# Reading a helical minibinder at the surface of a polyketide cyclase

Our starting design is a 70-residue minibinder, two helices joined by a loop, resting against a polyketide cyclase from Actinomycetota.

The target: MSPNDRNAHSASIEVAVPAERAFAFMADGMKQNHWALGSQDRKALGDNLFVGQSSFDGSDLYVKIDSYPDLLLVDYSIGETPESVSPAVEARIRRGSWLGRGDDVSVITLTLWRWPFADQDEWEMHYHLWKTEMHLIKGAIERGL

The starting binder: EEEEEEAEEEIEELEESIEDILEGLEAMKKFGSVNPKLKEILEELLEEAEAELEEVAEEIEEERRRRRRR

Modelled complex:
């Protein structure tokens, strides 16, 4: 039993591309249409803000993306309004050369944080969807999407 | 040899993906009401992963048969 399972999950995937390409993919909010399962039909609103339709009830779901190229880090904040987003997902990329694997490989670590007031059954569903999303991310990146 | 090893790794990744998709579908039943589109997406992903797994497994078996005929 992990002491943090009810608050957050972290896992990593290896992708067969250099870190800069993995970072560029994760930092581009429109790329989420290839892999995100929590909302659909995502549109850009400017200022790294995006809106999609919730896969759970069809309501608007907002995503704000903050990216940090020097750290190879991308933060995703999610909420029901553009003014009330809170941290939901973080992607951290490590170069394959840092891991002794060569520069044509990189590793993405994804963290899923439990949002405020989350129902336990909804949180568990998001956990299982997030696991599927990791496979979709790997596939999309390696196909050059 | 290397090609067969890579294909076996791909099979393992596809099997893990299929298991995760199935867990997602099961979690949706526990959660209750969701947009039917999400279920359709997961079912399509499952069909695609299963088809790809079958294709890769067939390629390995065909390659092994070619090697045995030599």
């Amino acid at each position: 039993m992990s002491p943090n399972d009810r608050n957050a999950h972290s896992a990593s995937i290896e992708v067969a591309v250099p870190a800069e390409r993995a970072f560029a993919f994760m930092a581009d909010g429109m790329k989420q249409n290839h892999w995100a399962l929590g909302s659909q039909d995502r549109k850009a609103l400017g200022d790294n803000l995006f809106v999609g339709q919730s896969s759970f009830d069809g309501s608007d779901l907002y995503v704000k993306i903050d990216s940090y190229p020097d750290l190879l880090l991308v933060d995703y904040s999610i909420g029901e309004t553009p003014e009330s987003v809170s941290p939901a997902v973080e992607a951290r990329i490590r170069r394959g050369s840092w891991l002794g694997r060569g520069d044509d490989v990189s590793v993405i670590t994804l963290t899923l944080w439990r949002w405020p007031f989350a129902d336990q059954d909804e949180w568990e569903m998001h956990y299982h969807l997030w696991k599927t999303e990791m496979h979709l991310i790997k596939g999309a990146i390696e196909r050059g999407l | 040899e290397e090609e067969e090893e890579e294909a076996e790794e791909e099979i393992e990744e596809l099997e893990e993906s299929i298991e995760d998709i199935l867990e997602g579908l099961e979690a949706m039943k526990k959660f209750g009401s969701v947009n039917p589109k999400l279920k359709e997406i997961l079912e399509e992903l499952l069909e695609e992963a299963e088809a790809e797994l079958e294709e890769v497994a067939e390629e390995i078996e065909e390659e092994r048969r070619r090697r045995r005929r030599r």

All the structures and binding effects we will see are computed, not measured, and could be mistaken.

The binder's first helix runs along a target helix, with Phe31 near the target's Met125, Asp20 forming a salt bridge to its Lys131, and Ser17 against its His135. The binder's loop and second helix reach the target's Ser55, Phe56, Leu129 and Leu136. We compare each mutant with the parent sequence, meaning the best design so far.

## D20E and N35F

Introducing D20E and N35F increases the binder's predicted affinity. Glu20 gives up the aspartate's salt bridge but stays against the target's Lys131 and His135, adding a backbone hydrogen bond to Thr132. In the loop, Asn35 touched the target's Ser55, whereas Phe35 reaches Phe56 and Met125. Burying a ring among these oily side chains plausibly helps, though we cannot separate the mutations. Both carry forward.

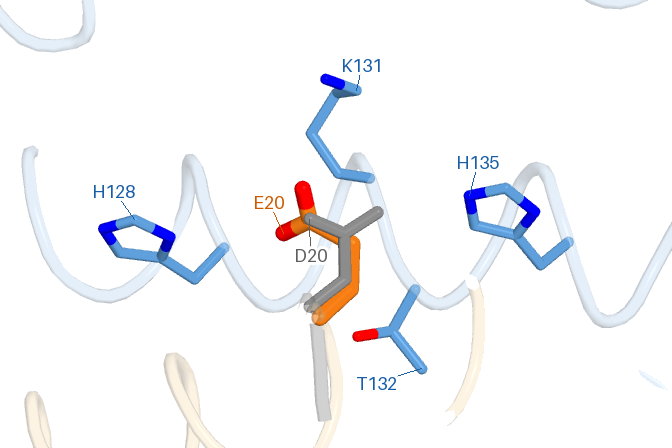
D20E beside the target's Lys131, Thr132 and His135, with the old side chain gray, the new one orange and target residues blue. In every panel, a dashed line is a polar contact in that particular model; the discussion ignores those that don't recur across predictions.

## S17L

Our calculations indicate that S17L strongly favors complex formation. Serine touched only the target's His135; leucine also reaches Leu136. Nearby, the binder's Glu16 meets His135, and farther along its Lys30 pairs with the target's Asp121. The likely lesson is that a hydrophobic side chain covers this patch better than a small hydroxyl can. Leu17 joins the parent sequence.

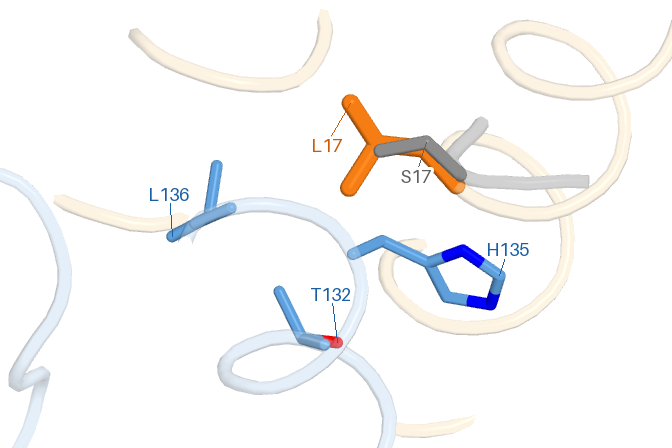
S17L with the target's Thr132, His135 and Leu136.

## F31M

With F31M, the binder is predicted to perform like the parent sequence. Methionine touches the same target residues as phenylalanine, Asp121, Glu122 and Met125, so an aromatic ring seems dispensable here. We keep Phe31.

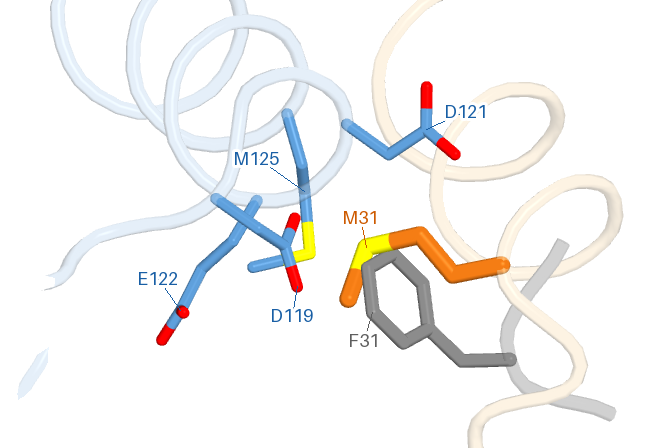
F31M with the target's Asp121, Glu122 and Met125.

## E13D, A27M, F35Y and L38S

Together, E13D, A27M, F35Y and L38S are a large predicted loss for binding. The binder shifts. Leu38 had nestled among the target's Phe56, Met125 and Leu129, its backbone bonded to that of Ser55; Ser38 lies by Leu136 instead. Tyr35 moves to the target's Gln40, and Asp13 loses His135 and Lys138. Met27 gains contacts, but stripping a hydrophobic anchor from position 38 may outweigh them. We discard the mutant.

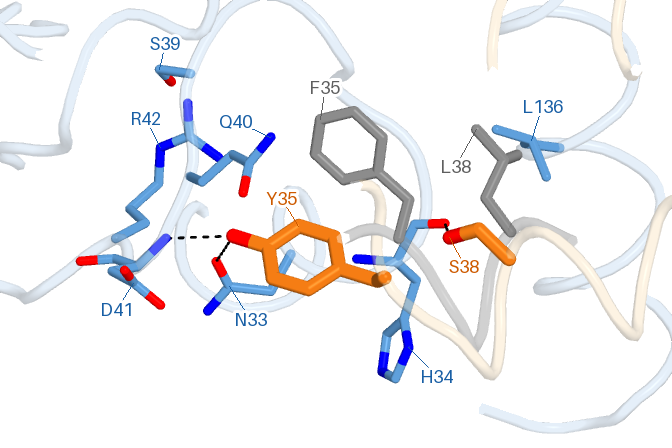
F35Y and L38S near the target's Gln40 and Leu136, with the old binder laid onto the new pose.

## E13D and E16K

If we make E13D and E16K, binding is expected to weaken. The shorter Asp13 loses the hydrogen bond to the target's His135 and sits near its Glu142, where like charges could repel. Lys16 touches His135 just as glutamate did. Position 13 offers the clearer explanation, although the charge reversal at 16 may contribute. The parent sequence stands.

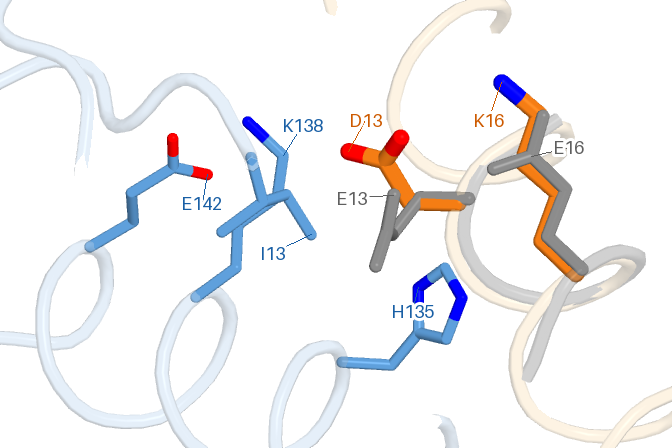
E13D and E16K with the target's His135, Lys138 and Glu142.

## E20T and K37Y

Introducing E20T and K37Y leaves predicted affinity about unchanged. In the current parent sequence, Glu20 hydrogen-bonds to the target's His128; Thr20 bonds to Thr132 instead, and both touch Lys131. Tyr37 leans on the target's Ser55, which lysine only grazed. One polar contact seems to substitute for another, and we keep neither mutation.

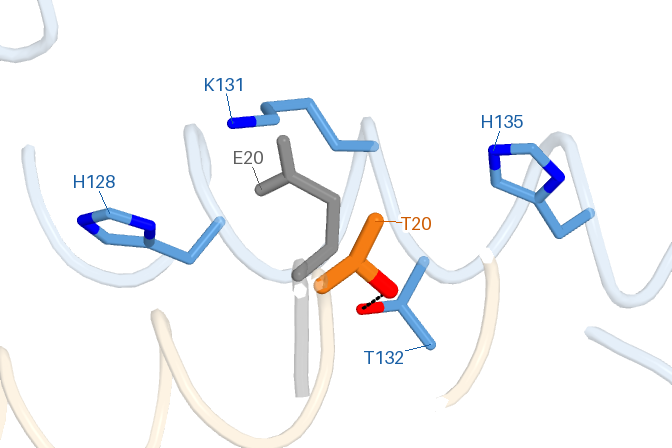
E20T with the target's His128, Lys131, Thr132 and His135.

## E20K, F31W, F35L and I41M

The calculations indicate that E20K, F31W, F35L and I41M strongly disfavor complex formation. Lys20 leaves the target's His128 and Lys131 for His135, and the binder's Leu38 loses its backbone bond to Ser55. Yet Trp31 hydrogen-bonds to the target's Asp121, Leu35 retains Phe56 and Met125, and Met41 adds Leu37. New contacts evidently need not mean a better fit, though no single culprit emerges. We set this mutant aside.

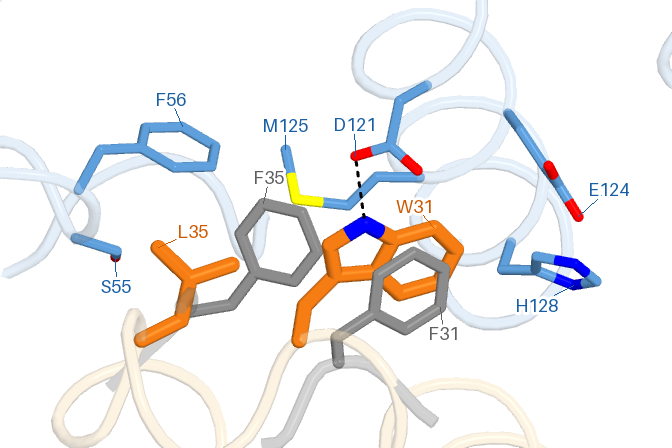
F31W and F35L near the target's Phe56, Asp121 and Met125, with the old binder laid onto the new pose.

## E13N, A27Y, F31M and A49S

Carrying E13N, A27Y, F31M and A49S, the binder is predicted to outperform the parent sequence. Asn13 keeps a hydrogen bond to the target's His135 and adds one to that residue's backbone, without bringing a negative charge. Ala27 touched only the target's Met125; Tyr27 spreads across Met125 and His128 and hydrogen-bonds to Glu124. Met31 now just brushes Asp121, and position 49 makes no lasting contact either way. The binder's Glu10 also gains a salt bridge to the target's Arg143, while its Lys30 loses Asp121. Asn13 and Tyr27 are plausible contributors, but neither is isolated. All four mutations carry forward.

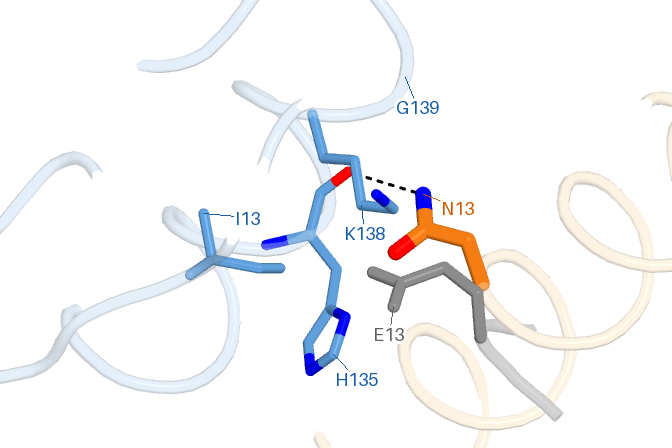
E13N with the target's His135, Lys138 and Gly139.

## L38F

L38F is a predicted loss for binding. Phenylalanine keeps the backbone bond to the target's Ser55 and still meets Phe56, Met125 and Leu129, but it fits less closely against Ser55, and the binder's distant Glu10 loses its salt bridge. Both side chains are hydrophobic, so we suspect shape: a rigid ring may sit less comfortably than branched leucine. Leu38 stays.

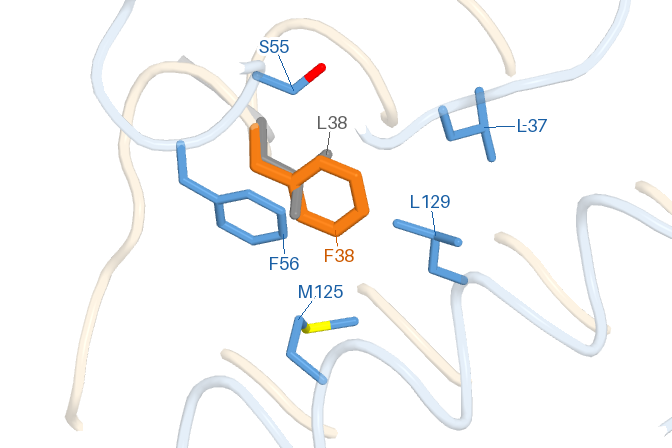
L38F with the target's Ser55, Phe56, Met125 and Leu129.

## I41V and R70N

With I41V and R70N in place, predicted binding is essentially unaffected. The smaller Val41 keeps the target's Gln40 but lets go of Ser55, a contact that appears to matter little. Position 70 has no steady partner before or after. We retain the parent sequence.

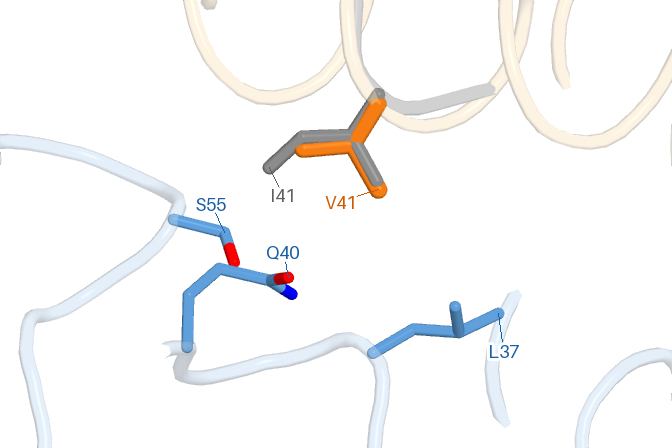
I41V with the target's Leu37, Gln40 and Ser55.

## K37N, L38F, L42V and E52F

Introducing K37N, L38F, L42V and E52F sharply lowers predicted affinity. No reliable binding arrangement emerges, so we can only discuss what is disturbed. Lys37 and Leu38 lay against the target's Ser55, Leu38 and Leu42 against Leu129, and Glu52 paired with Arg143, which phenylalanine cannot do. Altering so much of the second helix may undermine its seating. We drop the mutant.

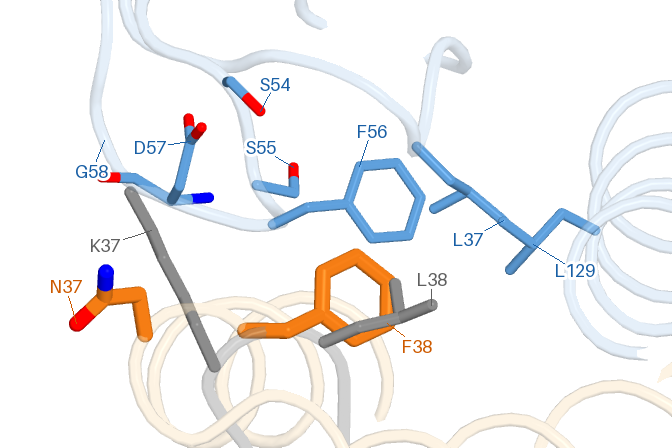
L38F and K37N with the target's Ser55, Phe56 and Leu129.

## N13S, I21K, Y27L and E52I

By our calculations, N13S, I21K, Y27L and E52I weigh heavily against complex formation. The binder's placement is again uncertain. Leucine cannot supply Tyr27's hydrogen bond to the target's Glu124, isoleucine cannot pair with Arg143, and serine may be too short to replace Asn13 at His135. Position 21, which skimmed the target's Thr132, also acquires a charge. Any of these could matter, and none carries forward.

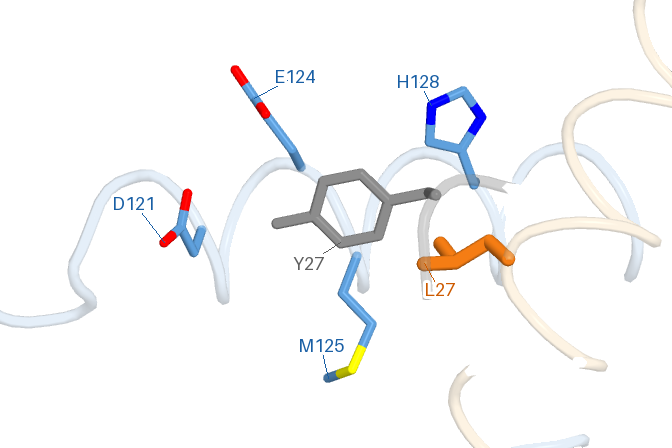
Y27L with the target's Glu124, Met125 and His128.

## E20K, M28W, F35N and L38W

The mutant with E20K, M28W, F35N and L38W is predicted to fall far short of the parent sequence. Lys20 and Trp28 keep their predecessors' partners, although Lys20 puts a positive charge beside the target's Lys131. Asn35 loses the target's Met125 and Asp121. Trp38 reaches His126 and hydrogen-bonds to Glu122, but forfeits the backbone bond to Ser55. A bulky 38 and a polar 35 may together spoil this hydrophobic cluster. The parent sequence stays.

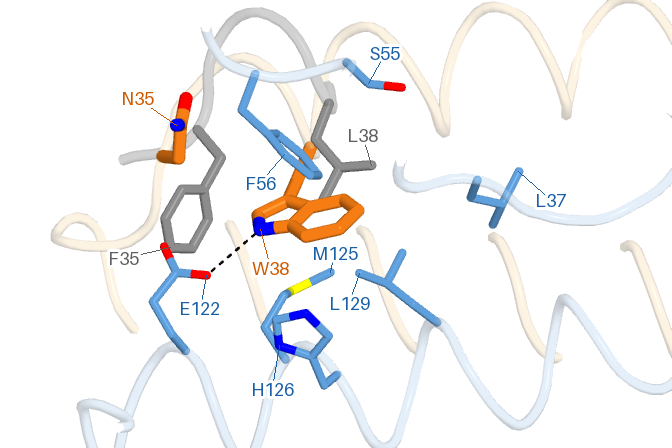
L38W and F35N with the target's Ser55, Phe56, Glu122 and Met125.

## K37I and L38F

K37I with L38F is a large loss for predicted binding. Both positions bordered the target's Ser55, and the mutant finds no dependable placement. The drop exceeds that for L38F alone, suggesting that Ile37 adds to the trouble, but we have no trustworthy contacts to show how. We keep neither.

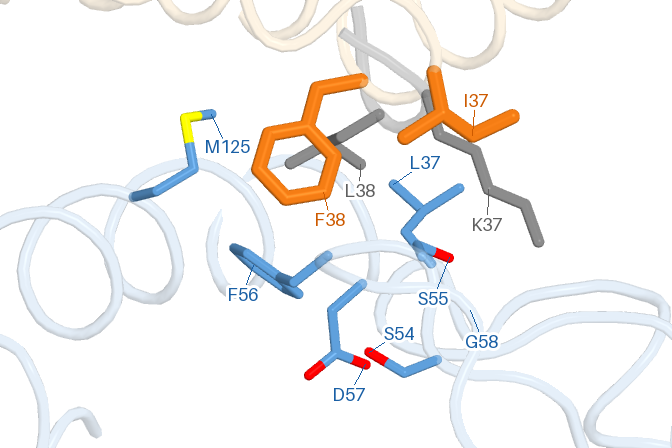
L38F and K37I near the target's Ser55 and Phe56, with the mutant laid onto the earlier design's pose.

## E15K, E23I, K37I and L38F

If we combine E15K, E23I, K37I and L38F, we expect binding to be badly compromised. The binder docks differently: Phe38 leaves the Ser55 region for the target's His34, Trp35, Leu37 and Leu136, and Ile37 meets Leu145. Ile23 rests on the target's His128, which glutamate scarcely reached, while position 15 remains uninvolved. The added mutations do not rescue the pair at 37 and 38, and we pass over this mutant.

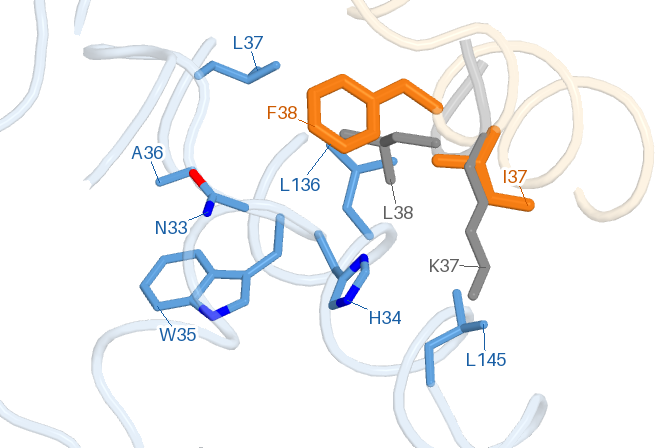
L38F and K37I near the target's His34, Trp35 and Leu145, with the old binder laid onto the new pose.

## E20D, F35H, I41H and E52K

Introducing E20D, F35H, I41H and E52K greatly reduces predicted affinity. Asp20 hydrogen-bonds to the target's His128, but His35 retains only Phe56, His41 hardly reaches Gln40, and Lys52 abandons Arg143. The binder's Glu10 also loses Arg143, and its Asn13 loses the hydrogen bonds to His135. The damage seems spread across both ends of the interface. We stay with the parent sequence.

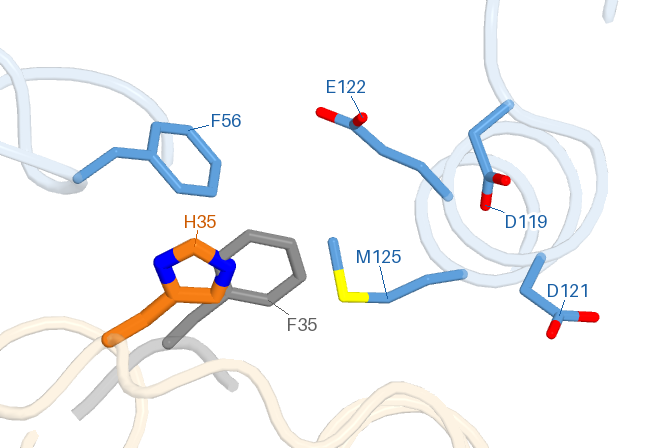
F35H with the target's Phe56, Glu122 and Met125.

## E16D, E20L, F35Y and K37N

Our calculations find E16D, E20L, F35Y and K37N roughly neutral toward complex formation. Asp16 still touches the target's His135, and Leu20 adds His135 to Lys131 and Thr132. Tyr35 keeps only Phe56, and Asn37 loosens from Ser55. Gains may offset losses, but position 20 apparently need not be acidic, and losing Met125 from position 35 can be tolerated. The parent sequence is unchanged.

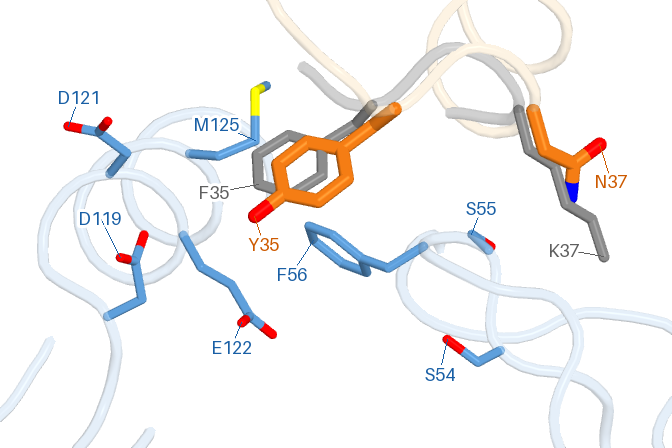
F35Y and K37N with the target's Ser55, Phe56 and Met125.

## I41V and A57E

With I41V and A57E, predicted performance matches the parent sequence. Valine again keeps the target's Gln40 and releases Ser55, while position 57 stays off the interface. This supports our reading that position 41 can shrink a little. Neither mutation is adopted.

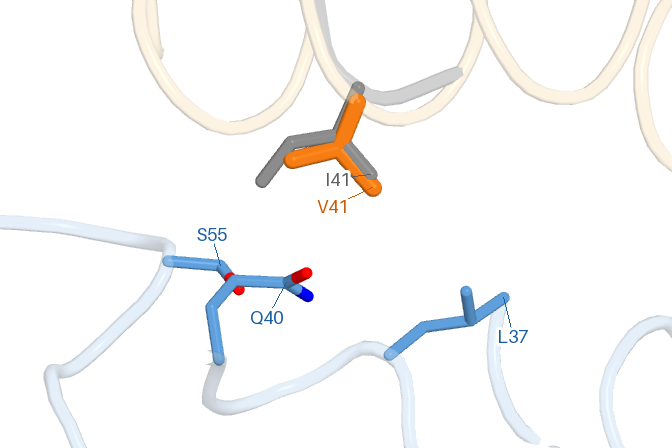
I41V with the target's Leu37, Gln40 and Ser55.

## Y27F, K37M, L38K and I41Y

Y27F, K37M, L38K and I41Y amount to a large predicted loss for binding. The binder takes another pose. Lys38 leaves the hydrophobic cluster and bonds to the backbone of the target's Asn33 and Ala36, Met37 loses contact, and Tyr41 moves to Gly139 and Arg143. Phe27 lacks the hydroxyl that bonded to the target's Glu124. The cost of burying a charge at 38 could explain the move, though it is not tested alone. We keep the parent sequence.

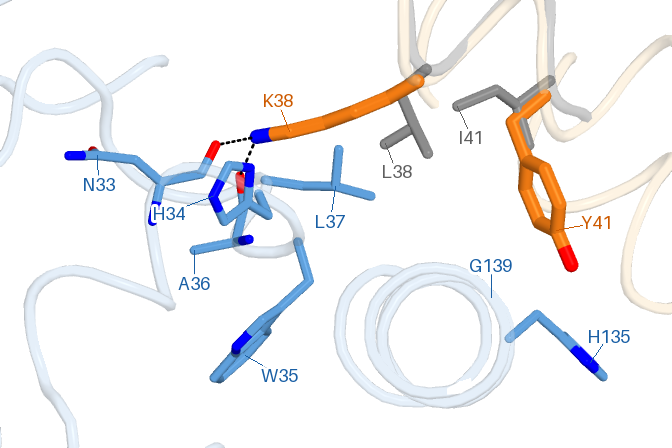
L38K and I41Y near the target's Asn33, Ala36 and Gly139, with the old binder laid onto the new pose.

## What this target wants

The best design overall carries E13N, S17L, D20E, A27Y, F31M, N35F and A49S. Its interface is confidently modelled, and its predicted binding is far better than at the start.

The final binder: EEEEEEAEEEIENLEELIEEILEGLEYMKKMGSVFPKLKEILEELLEESEAELEEVAEEIEEERRRRRRR

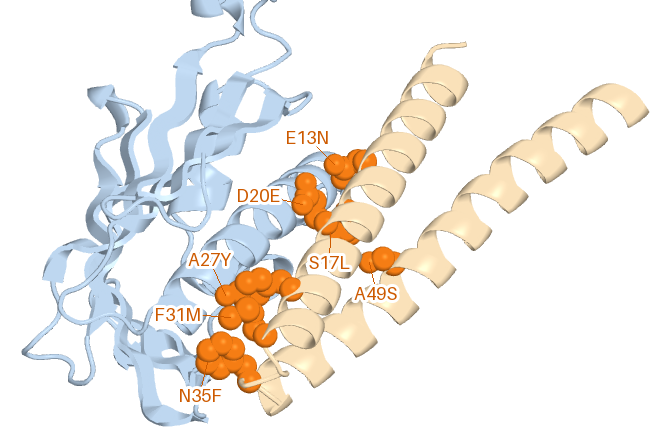
The final complex, with the target pale blue, the binder pale orange and side chains that differ from the start as orange spheres.

The predictions favor two hydrophobic anchors. One is the binder's Leu17, against the target's His135 and Leu136, our clearest single gain. The other is its Leu38, among the target's Phe56, Met125 and Leu129, with a backbone bond to Ser55. The binder's Met28, Phe35 and Leu42 surround that second site, and an aromatic ring at 35 looks suitable.

Around these anchors, the models favor well-placed polar groups: Asn13 for the target's His135, Tyr27 for its Glu124, and glutamates at 10 and 52 for its Arg143. This evidence is softer, since none was changed alone. Binder positions 20 and 31 appear more forgiving, and 41 accepts valine.

Above all, the predictions advise against replacing Leu38: phenylalanine alone is worse, and every mutant with serine, tryptophan or lysine there fares far worse. Aspartate at 13, lysine at 20 and loss of the acid at 52 also deserve caution, though each appears only alongside other mutations.